Shaping a minibinder against ThiS

A phenylalanine ring sits on a beta strand of ThiS, a small protein of thiamine biosynthesis, with polar and charged side chains nearby. This patch is the site for a helical minibinder of 93 residues. Every structure and binding outcome here comes from computation rather than experiment.

Target sequence: MTARVVLPGLLRDLADGAAELPVELEGPAPLADVLDLAFEPWPILASRIRDERGEIRRHVNVFVDGEDAKRAEGVRTEVGPQATVHVINAVSGG

Starting binder: SNVTIDTIVAYTKFLFKNPEGRQILIDLVKAGDVDDAPTFLRIMLGKDKSPKFKKHTIKHLQLYIQALENQDKKKNKKKIKILKKFLKEVKAQ

Modelled complex:
């Protein structure tokens, strides 16, 4: 089954222009594992979304089927095997 | 017209009374992010189906377009086009 990680527009160049990354899942998995699988080819993309402790960065919000992971269990939030994961990265800059 | 980015920030505070949704959209608007602001608003429109929230979202987008036009219509041409396309999408729902 395929989950989808939808990238913020400013970060798509770090994934060869991809708007979303497919993740093959056999069942529900922690968000941390889904993000590890999605970003495996692009470690710089991973570093923009998670800090050195593996937590979601302050200016990043990750929505699992419309629910903000920071209001659930953060990177430990369960992701269904067909879920849509939206990454929103509102850093200041031009 | 006197619509500026500060006008949008003020209207965002009206649109989202809770701090979480409000700050996300304020940060996206201040960053000039015309790709992720529509993404965030689509997520929120999926969660709040009320005609009132839809009406306020339309107003927010109209103000955002006006602010970009007032700032620099030529420089912001691509951003305005993206937001106008999304505004049309929201109105069609």
């Amino acid at each position: 089954m395929t989950a989808r990680v939808v990238l913020p527009g400013l970060l798509r160049d770090l994934a060869d222009g991809a708007a979303e990354l497919p993740v093959e899942l056999e069942g529900p998995a922690p968000l941390a594992d889904v993000l590890d699988l999605a970003f495996e080819p692009w470690p710089i993309l991973a570093s923009r979304i998670r800090d050195e402790r593996g937590e979601i960065r302050r200016h990043v919000n990750v929505f699992v089927d419309g629910e903000d992971a920071k209001r659930a269990e953060g990177v430990r939030t369960e992701v269904g095997p067909q879920a849509t994961v939206h990454v929103i990265n509102a850093v200041s800059g031009g | 017209s006197n619509v500026t980015i500060d006008t949008i920030v003020a209207y965002t505070k009206f649109l989202f009374k809770n701090p979480e949704g409000r700050q996300i959209l304020i940060d996206l608007v201040k960053a000039g992010d015309v790709d992720d602001a529509p993404t965030f608003l689509r997520i929120m429109l999926g969660k709040d189906k009320s005609p009132k929230f839809k009406k306020h979202t339309i107003k927010h987008l109209q103000l955002y377009i006006q602010a970009l036009e007032n700032q620099d219509k030529k420089k912001n041409k691509k951003k305005i086009k993206i937001l106008k396309k999304f505004l049309k999408e929201v109105k069609a729902q």

Each variant is built from the running best and compared with it, beginning with the starting design. The first pairs E20Y, in the binder's second helix, with D33N, in the following loop. Glu20 has no lasting contact with ThiS, and Asp33 only grazes target Leu10 and Asn89. In predicted binding, the advantage goes to the variant by a wide margin, and both mutations are kept.

Tyr20 hydrogen-bonds to target Asn61 and Asp68 and lies against Asp68 and Arg71, while Asn33 bonds to the backbone of target Asn89. The binder also shifts, bringing its Ala31 against target Val91 and its Asp36 to target Ile88 and the Asn89 backbone. Either mutation, or both, could account for the gain.

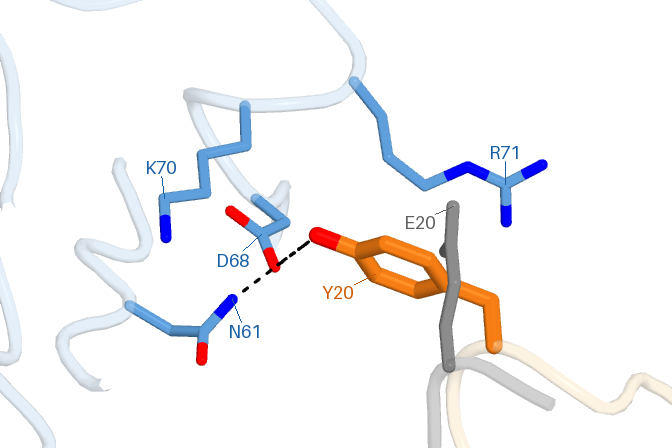
E20Y near target Asn61, Asp68, Lys70 and Arg71, with the old side chain gray, the new one orange and target residues blue. These views use one predicted model apiece and draw its polar contacts as dashes; the discussion ignores those that don't recur across predictions.

Next come I8V, in the first helix, and N18D, in the loop after it. Ile8 has no steady target contact, and Asn18 brushes target Arg71. The modelled complex appears more stable than the running best, so both are carried forward. Asp18 forms a salt bridge with Arg71 while Val8 gains no contact, making the charge pairing the likelier cause, though it is not tested alone.

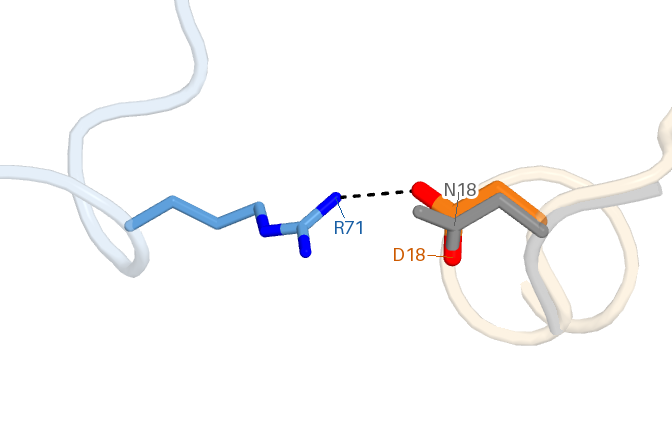
N18D beside target Arg71.

K79Y replaces a fifth-helix lysine that does not engage ThiS. Binding is predicted to deteriorate, and the lysine stays. The tyrosine finds no target partner either, so the contacts do not explain the loss.

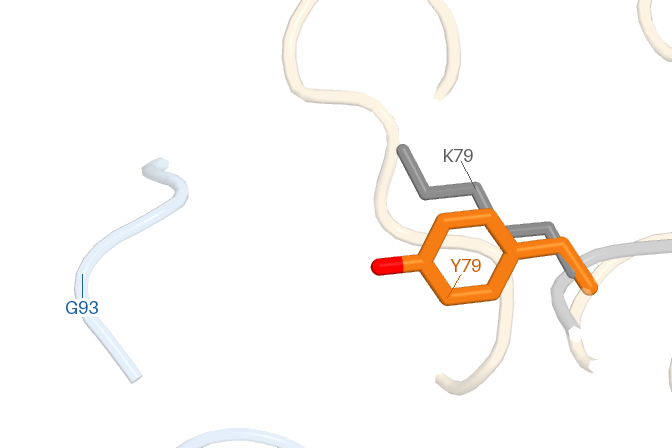
K79Y, shown with target Gly93.

I24V shortens a second-helix isoleucine that rests against target Asn61. The computed advantage goes to the running best. Valine still reaches Asn61, but with one carbon fewer it may fill the space less snugly.

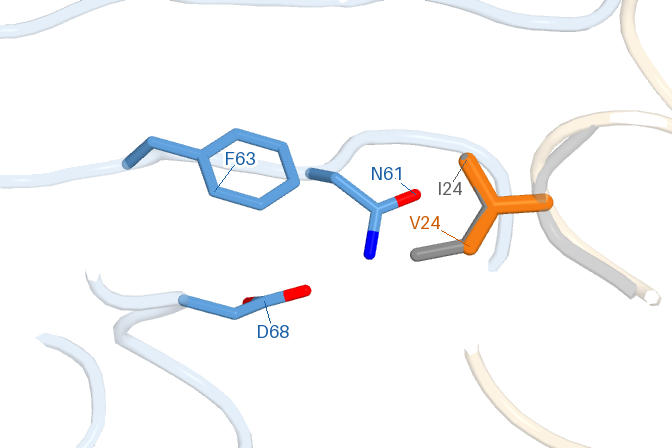
I24V near target Asn61, Phe63 and Asp68.

L28K and D36F alter the second and third helices. Leu28 nestles against target Ile88 and Ala90. Asp36 meets target Pro8 and Ile88 and hydrogen-bonds to the backbones of Gly9 and Asn89. The predicted complex appears far less stable than the running best, and the variant cannot be placed reliably on ThiS. Putting a charge on a nonpolar patch could be costly, as could swapping a hydrogen-bond acceptor for a bulky ring.

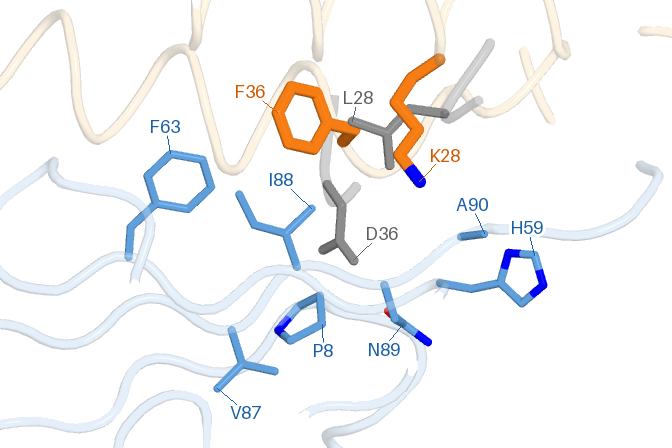
L28K and D36F, with target residues including Pro8, Ile88, Asn89 and Ala90.

A37L and G46P both fall in the third helix, at residues with no lasting hold on the target. Predicted binding deteriorates, and neither is kept. The new side chains gain no contacts, while binder Asp36 loses its bond to target Asn89 and binder Thr39 leaves target His86. Proline or the larger leucine may distort the helix that presents them.

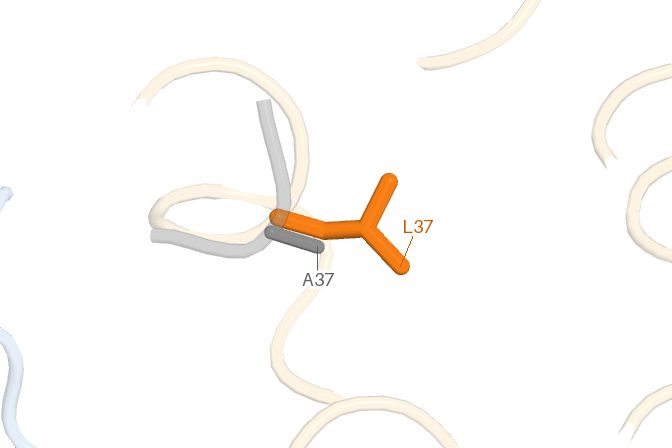
A37L, with no target residue close enough to draw.

G32S and N33H change the loop between the second and third helices. Gly32 has no steady target partner, while Asn33 bonds to the backbone of target Asn89. The predictions strongly favor the running best and yield no dependable bound arrangement for the variant. The loop may need glycine's flexibility, asparagine's hydrogen bond, or both.

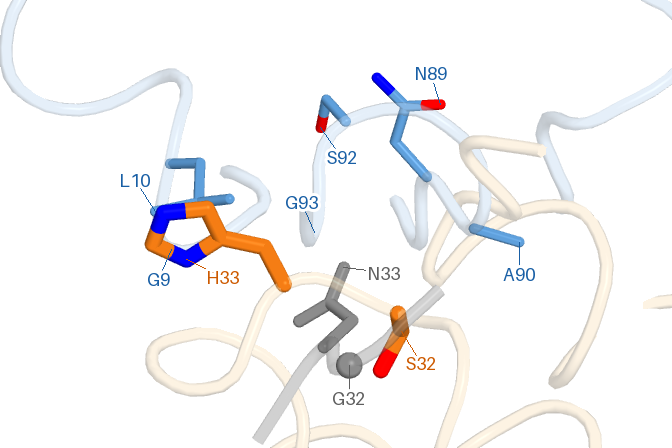
G32S and N33H overlaid on the earlier design's pose, near target Gly9, Leu10, Asn89 and Ala90.

D35S and K79S put serine in place of a third-helix aspartate lying against target Gly9 and the noncontacting Lys79. The computed complex appears about as stable as the running best, which is retained. Ser35 only skims target Gly9 and Leu10, and Ser79 makes no steady contact. Asp35's packing seems to matter little, and position 79 may accept serine more readily than tyrosine, unless the two effects cancel.

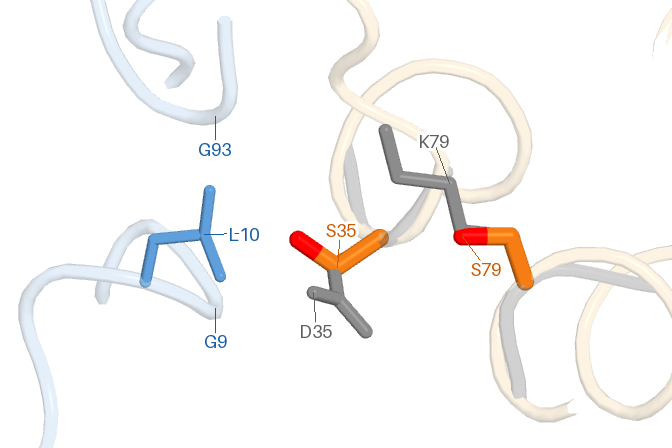
D35S and K79S, with target Gly9, Leu10 and Gly93.

A31K lengthens a second-helix alanine that lightly touches target Ala90 and Gly93. Binding is expected to weaken, so alanine stays. Lys31 does press against Ala90, and its backbone hydrogen-bonds to that of Gly93. These added contacts leave the loss unexplained.

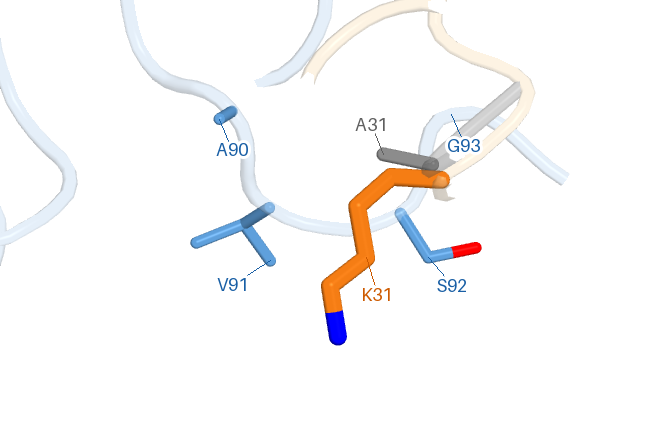
A31K near target Ala90, Val91, Ser92 and Gly93.

L28A trims the leucine seated on target Ile88 and Ala90. The running best holds a large predicted advantage. Ala28 scarcely reaches Ala90, and binder Asp36 loses its bond to target Gly9. Binder Asp27 now meets target Val91, and binder Asn33 gains bonds to the backbones of target Ala90 and Ser92, but these apparently cannot replace the leucine's fit.

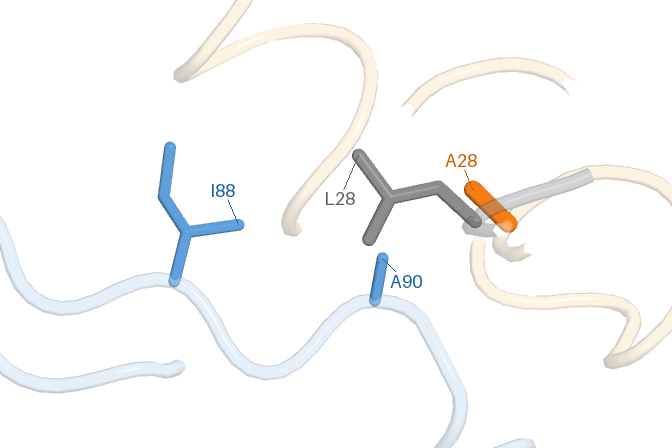
L28A beside target Ile88 and Ala90.

L28F with A31S enlarges that same leucine and adds a hydroxyl to the alanine grazing target Ala90 and Gly93. The modelled complex appears much less stable than the running best. Phe28 still contacts Ile88 and Ala90, and Ser31 bonds to the Ala90 backbone and touches target Val91. Binder Asp36, however, loses both Ile88 and Asn89 on the target, which suggests that the pair disturbs its seating.

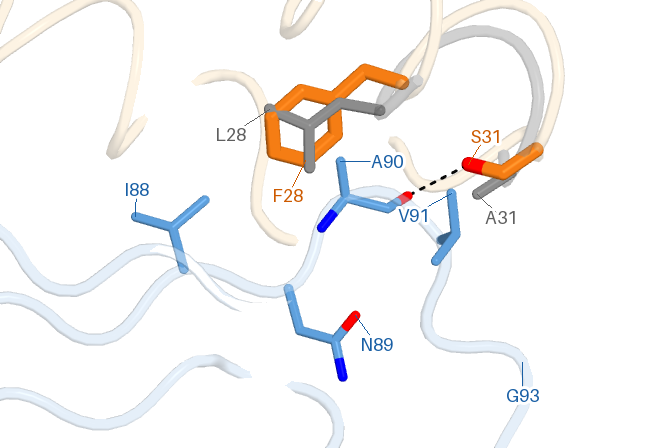
L28F and A31S near target Ile88, Asn89, Ala90 and Val91.

L28F alone again replaces the leucine on target Ile88 and Ala90. Predicted binding deteriorates sharply, and leucine stays. The ring keeps both partners, but binder Asp36 suffers the same losses, so the serine is not needed for the damage. With alanine also disfavored, this position seems sensitive to size in both directions.

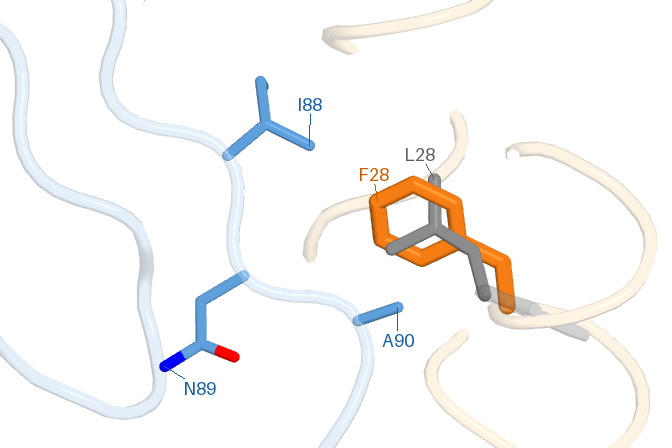
L28F near target Ile88, Asn89 and Ala90.

G21W puts tryptophan at a second-helix glycine with no steady target contact. The predicted advantage goes to the variant, which becomes the running best. Trp21 lies against target Phe63, Asp68 and Arg71. Its broad ring probably covers surface that glycine leaves open, and it suits both an aromatic neighbor and arginine's flat, charged tip.

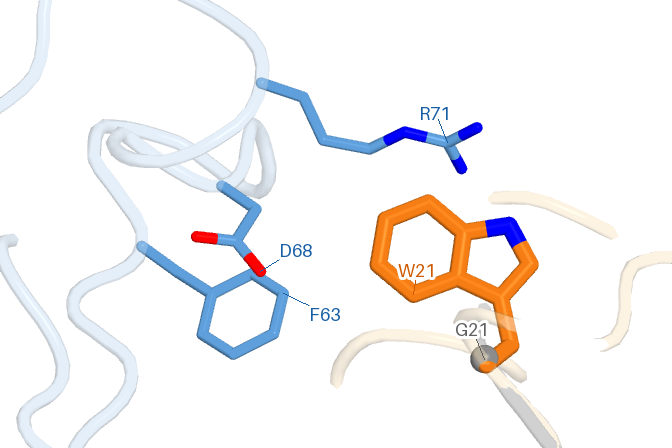
G21W beside target Phe63, Asp68 and Arg71.

I43V shortens a third-helix isoleucine that contacts target Phe63, Gly66 and His86. The computed complex appears less stable than the running best. Valine retains all those partners, so looser packing is a plausible cause, as at binder position 24.

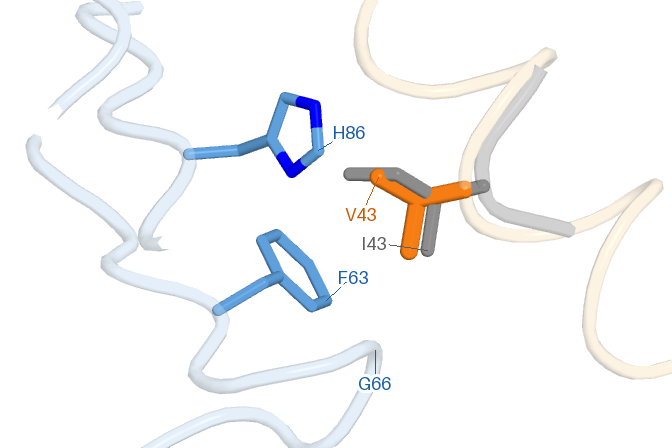
I43V near target Phe63, Gly66 and His86.

A31L and D36H come together. Ala31 now skims target Ala90, Val91 and Ser92, while Asp36 sits against target Pro8 and Ile88, bridging the Gly9 and Asn89 backbones. Binding is predicted to fall steeply, and neither is kept. Leu31 rests on Ala90 and Ser92. His36 contacts Pro8, Ile88 and Asn89 and keeps the Asn89 bond, but lacks the one to Gly9. That missing link may matter, although Leu31 could share the blame.

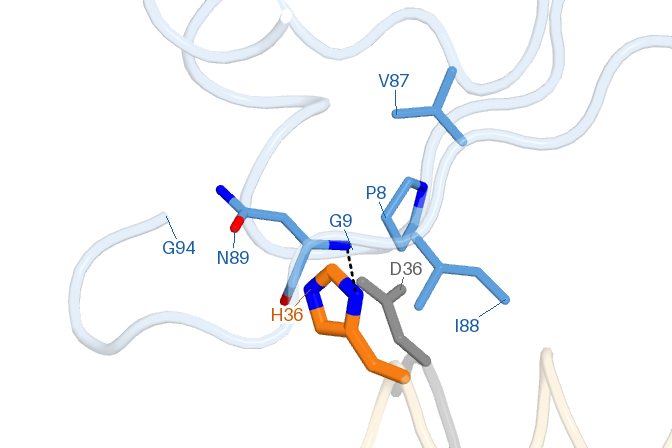
D36H, with target residues including Pro8, Gly9, Ile88 and Asn89.

W21H and D36W replace the tryptophan on target Phe63, Asp68 and Arg71, along with the same bridging aspartate. The computed advantage lies heavily with the running best. His21 merely brushes Arg71, and Trp36 makes the same contacts as His36, again without the Gly9 bond. Binder Asp35 gains a bond to the backbone of target Leu10, and binder Lys47 settles against target Gly66, but losses at either mutated position probably outweigh these gains.

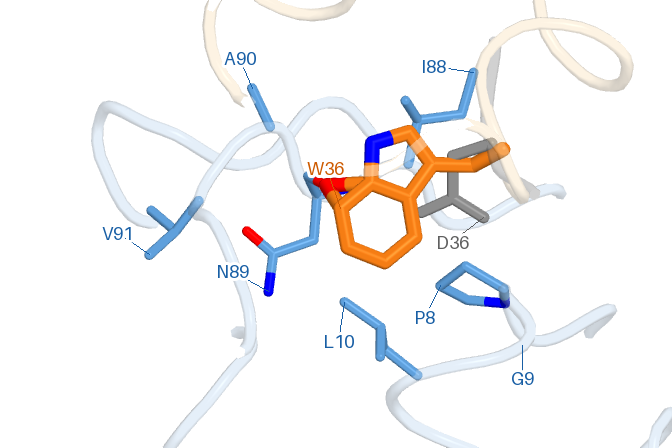
D36W, with target residues including Pro8, Gly9, Leu10, Ile88 and Asn89.

The best design overall carries I8V, N18D, E20Y, G21W and D33N. It is predicted to bind far better than the start, with a confidently modelled interface.

Final binder: SNVTIDTVVAYTKFLFKDPYWRQILIDLVKAGNVDDAPTFLRIMLGKDKSPKFKKHTIKHLQLYIQALENQDKKKNKKKIKILKKFLKEVKAQ

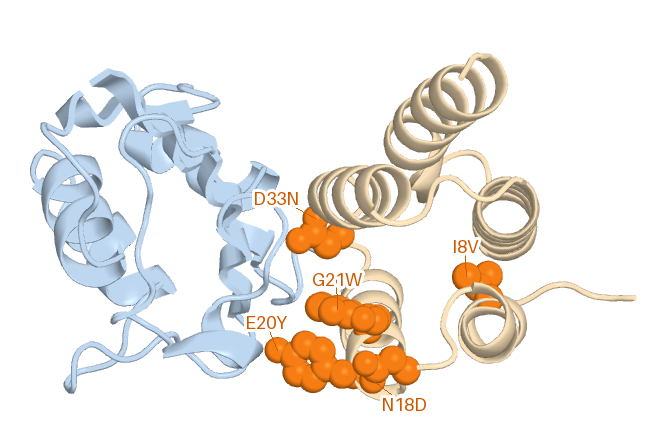
The final complex, with ThiS pale blue, the binder pale orange and side chains that differ from the start as orange spheres.

The predictions favor a binder that covers two neighboring parts of ThiS. Around target Asn61, Phe63, Asp68 and Arg71, they favor large aromatics, the binder's Tyr20 and Trp21, with an acid at position 18 to pair with the arginine. Binder Phe40, Ile43 and Met44 complete the nonpolar cover over Phe63, while binder Lys47 forms a salt bridge with target Glu67. Isoleucine is preferred to valine at binder positions 24 and 43.

Along target Ile88 to Ala90, the predictions favor a close fit: leucine at binder position 28, with compact Asn33 and Asp36 hydrogen-bonding to the target backbone. The changes to avoid are shrinking or enlarging Leu28 and putting lysine at 31 or tyrosine at 79. Rings at 36, changes to the Gly32 and Asn33 loop, and proline or added bulk at the third helix's noncontacting positions also look unfavorable, though that evidence comes only from paired mutations.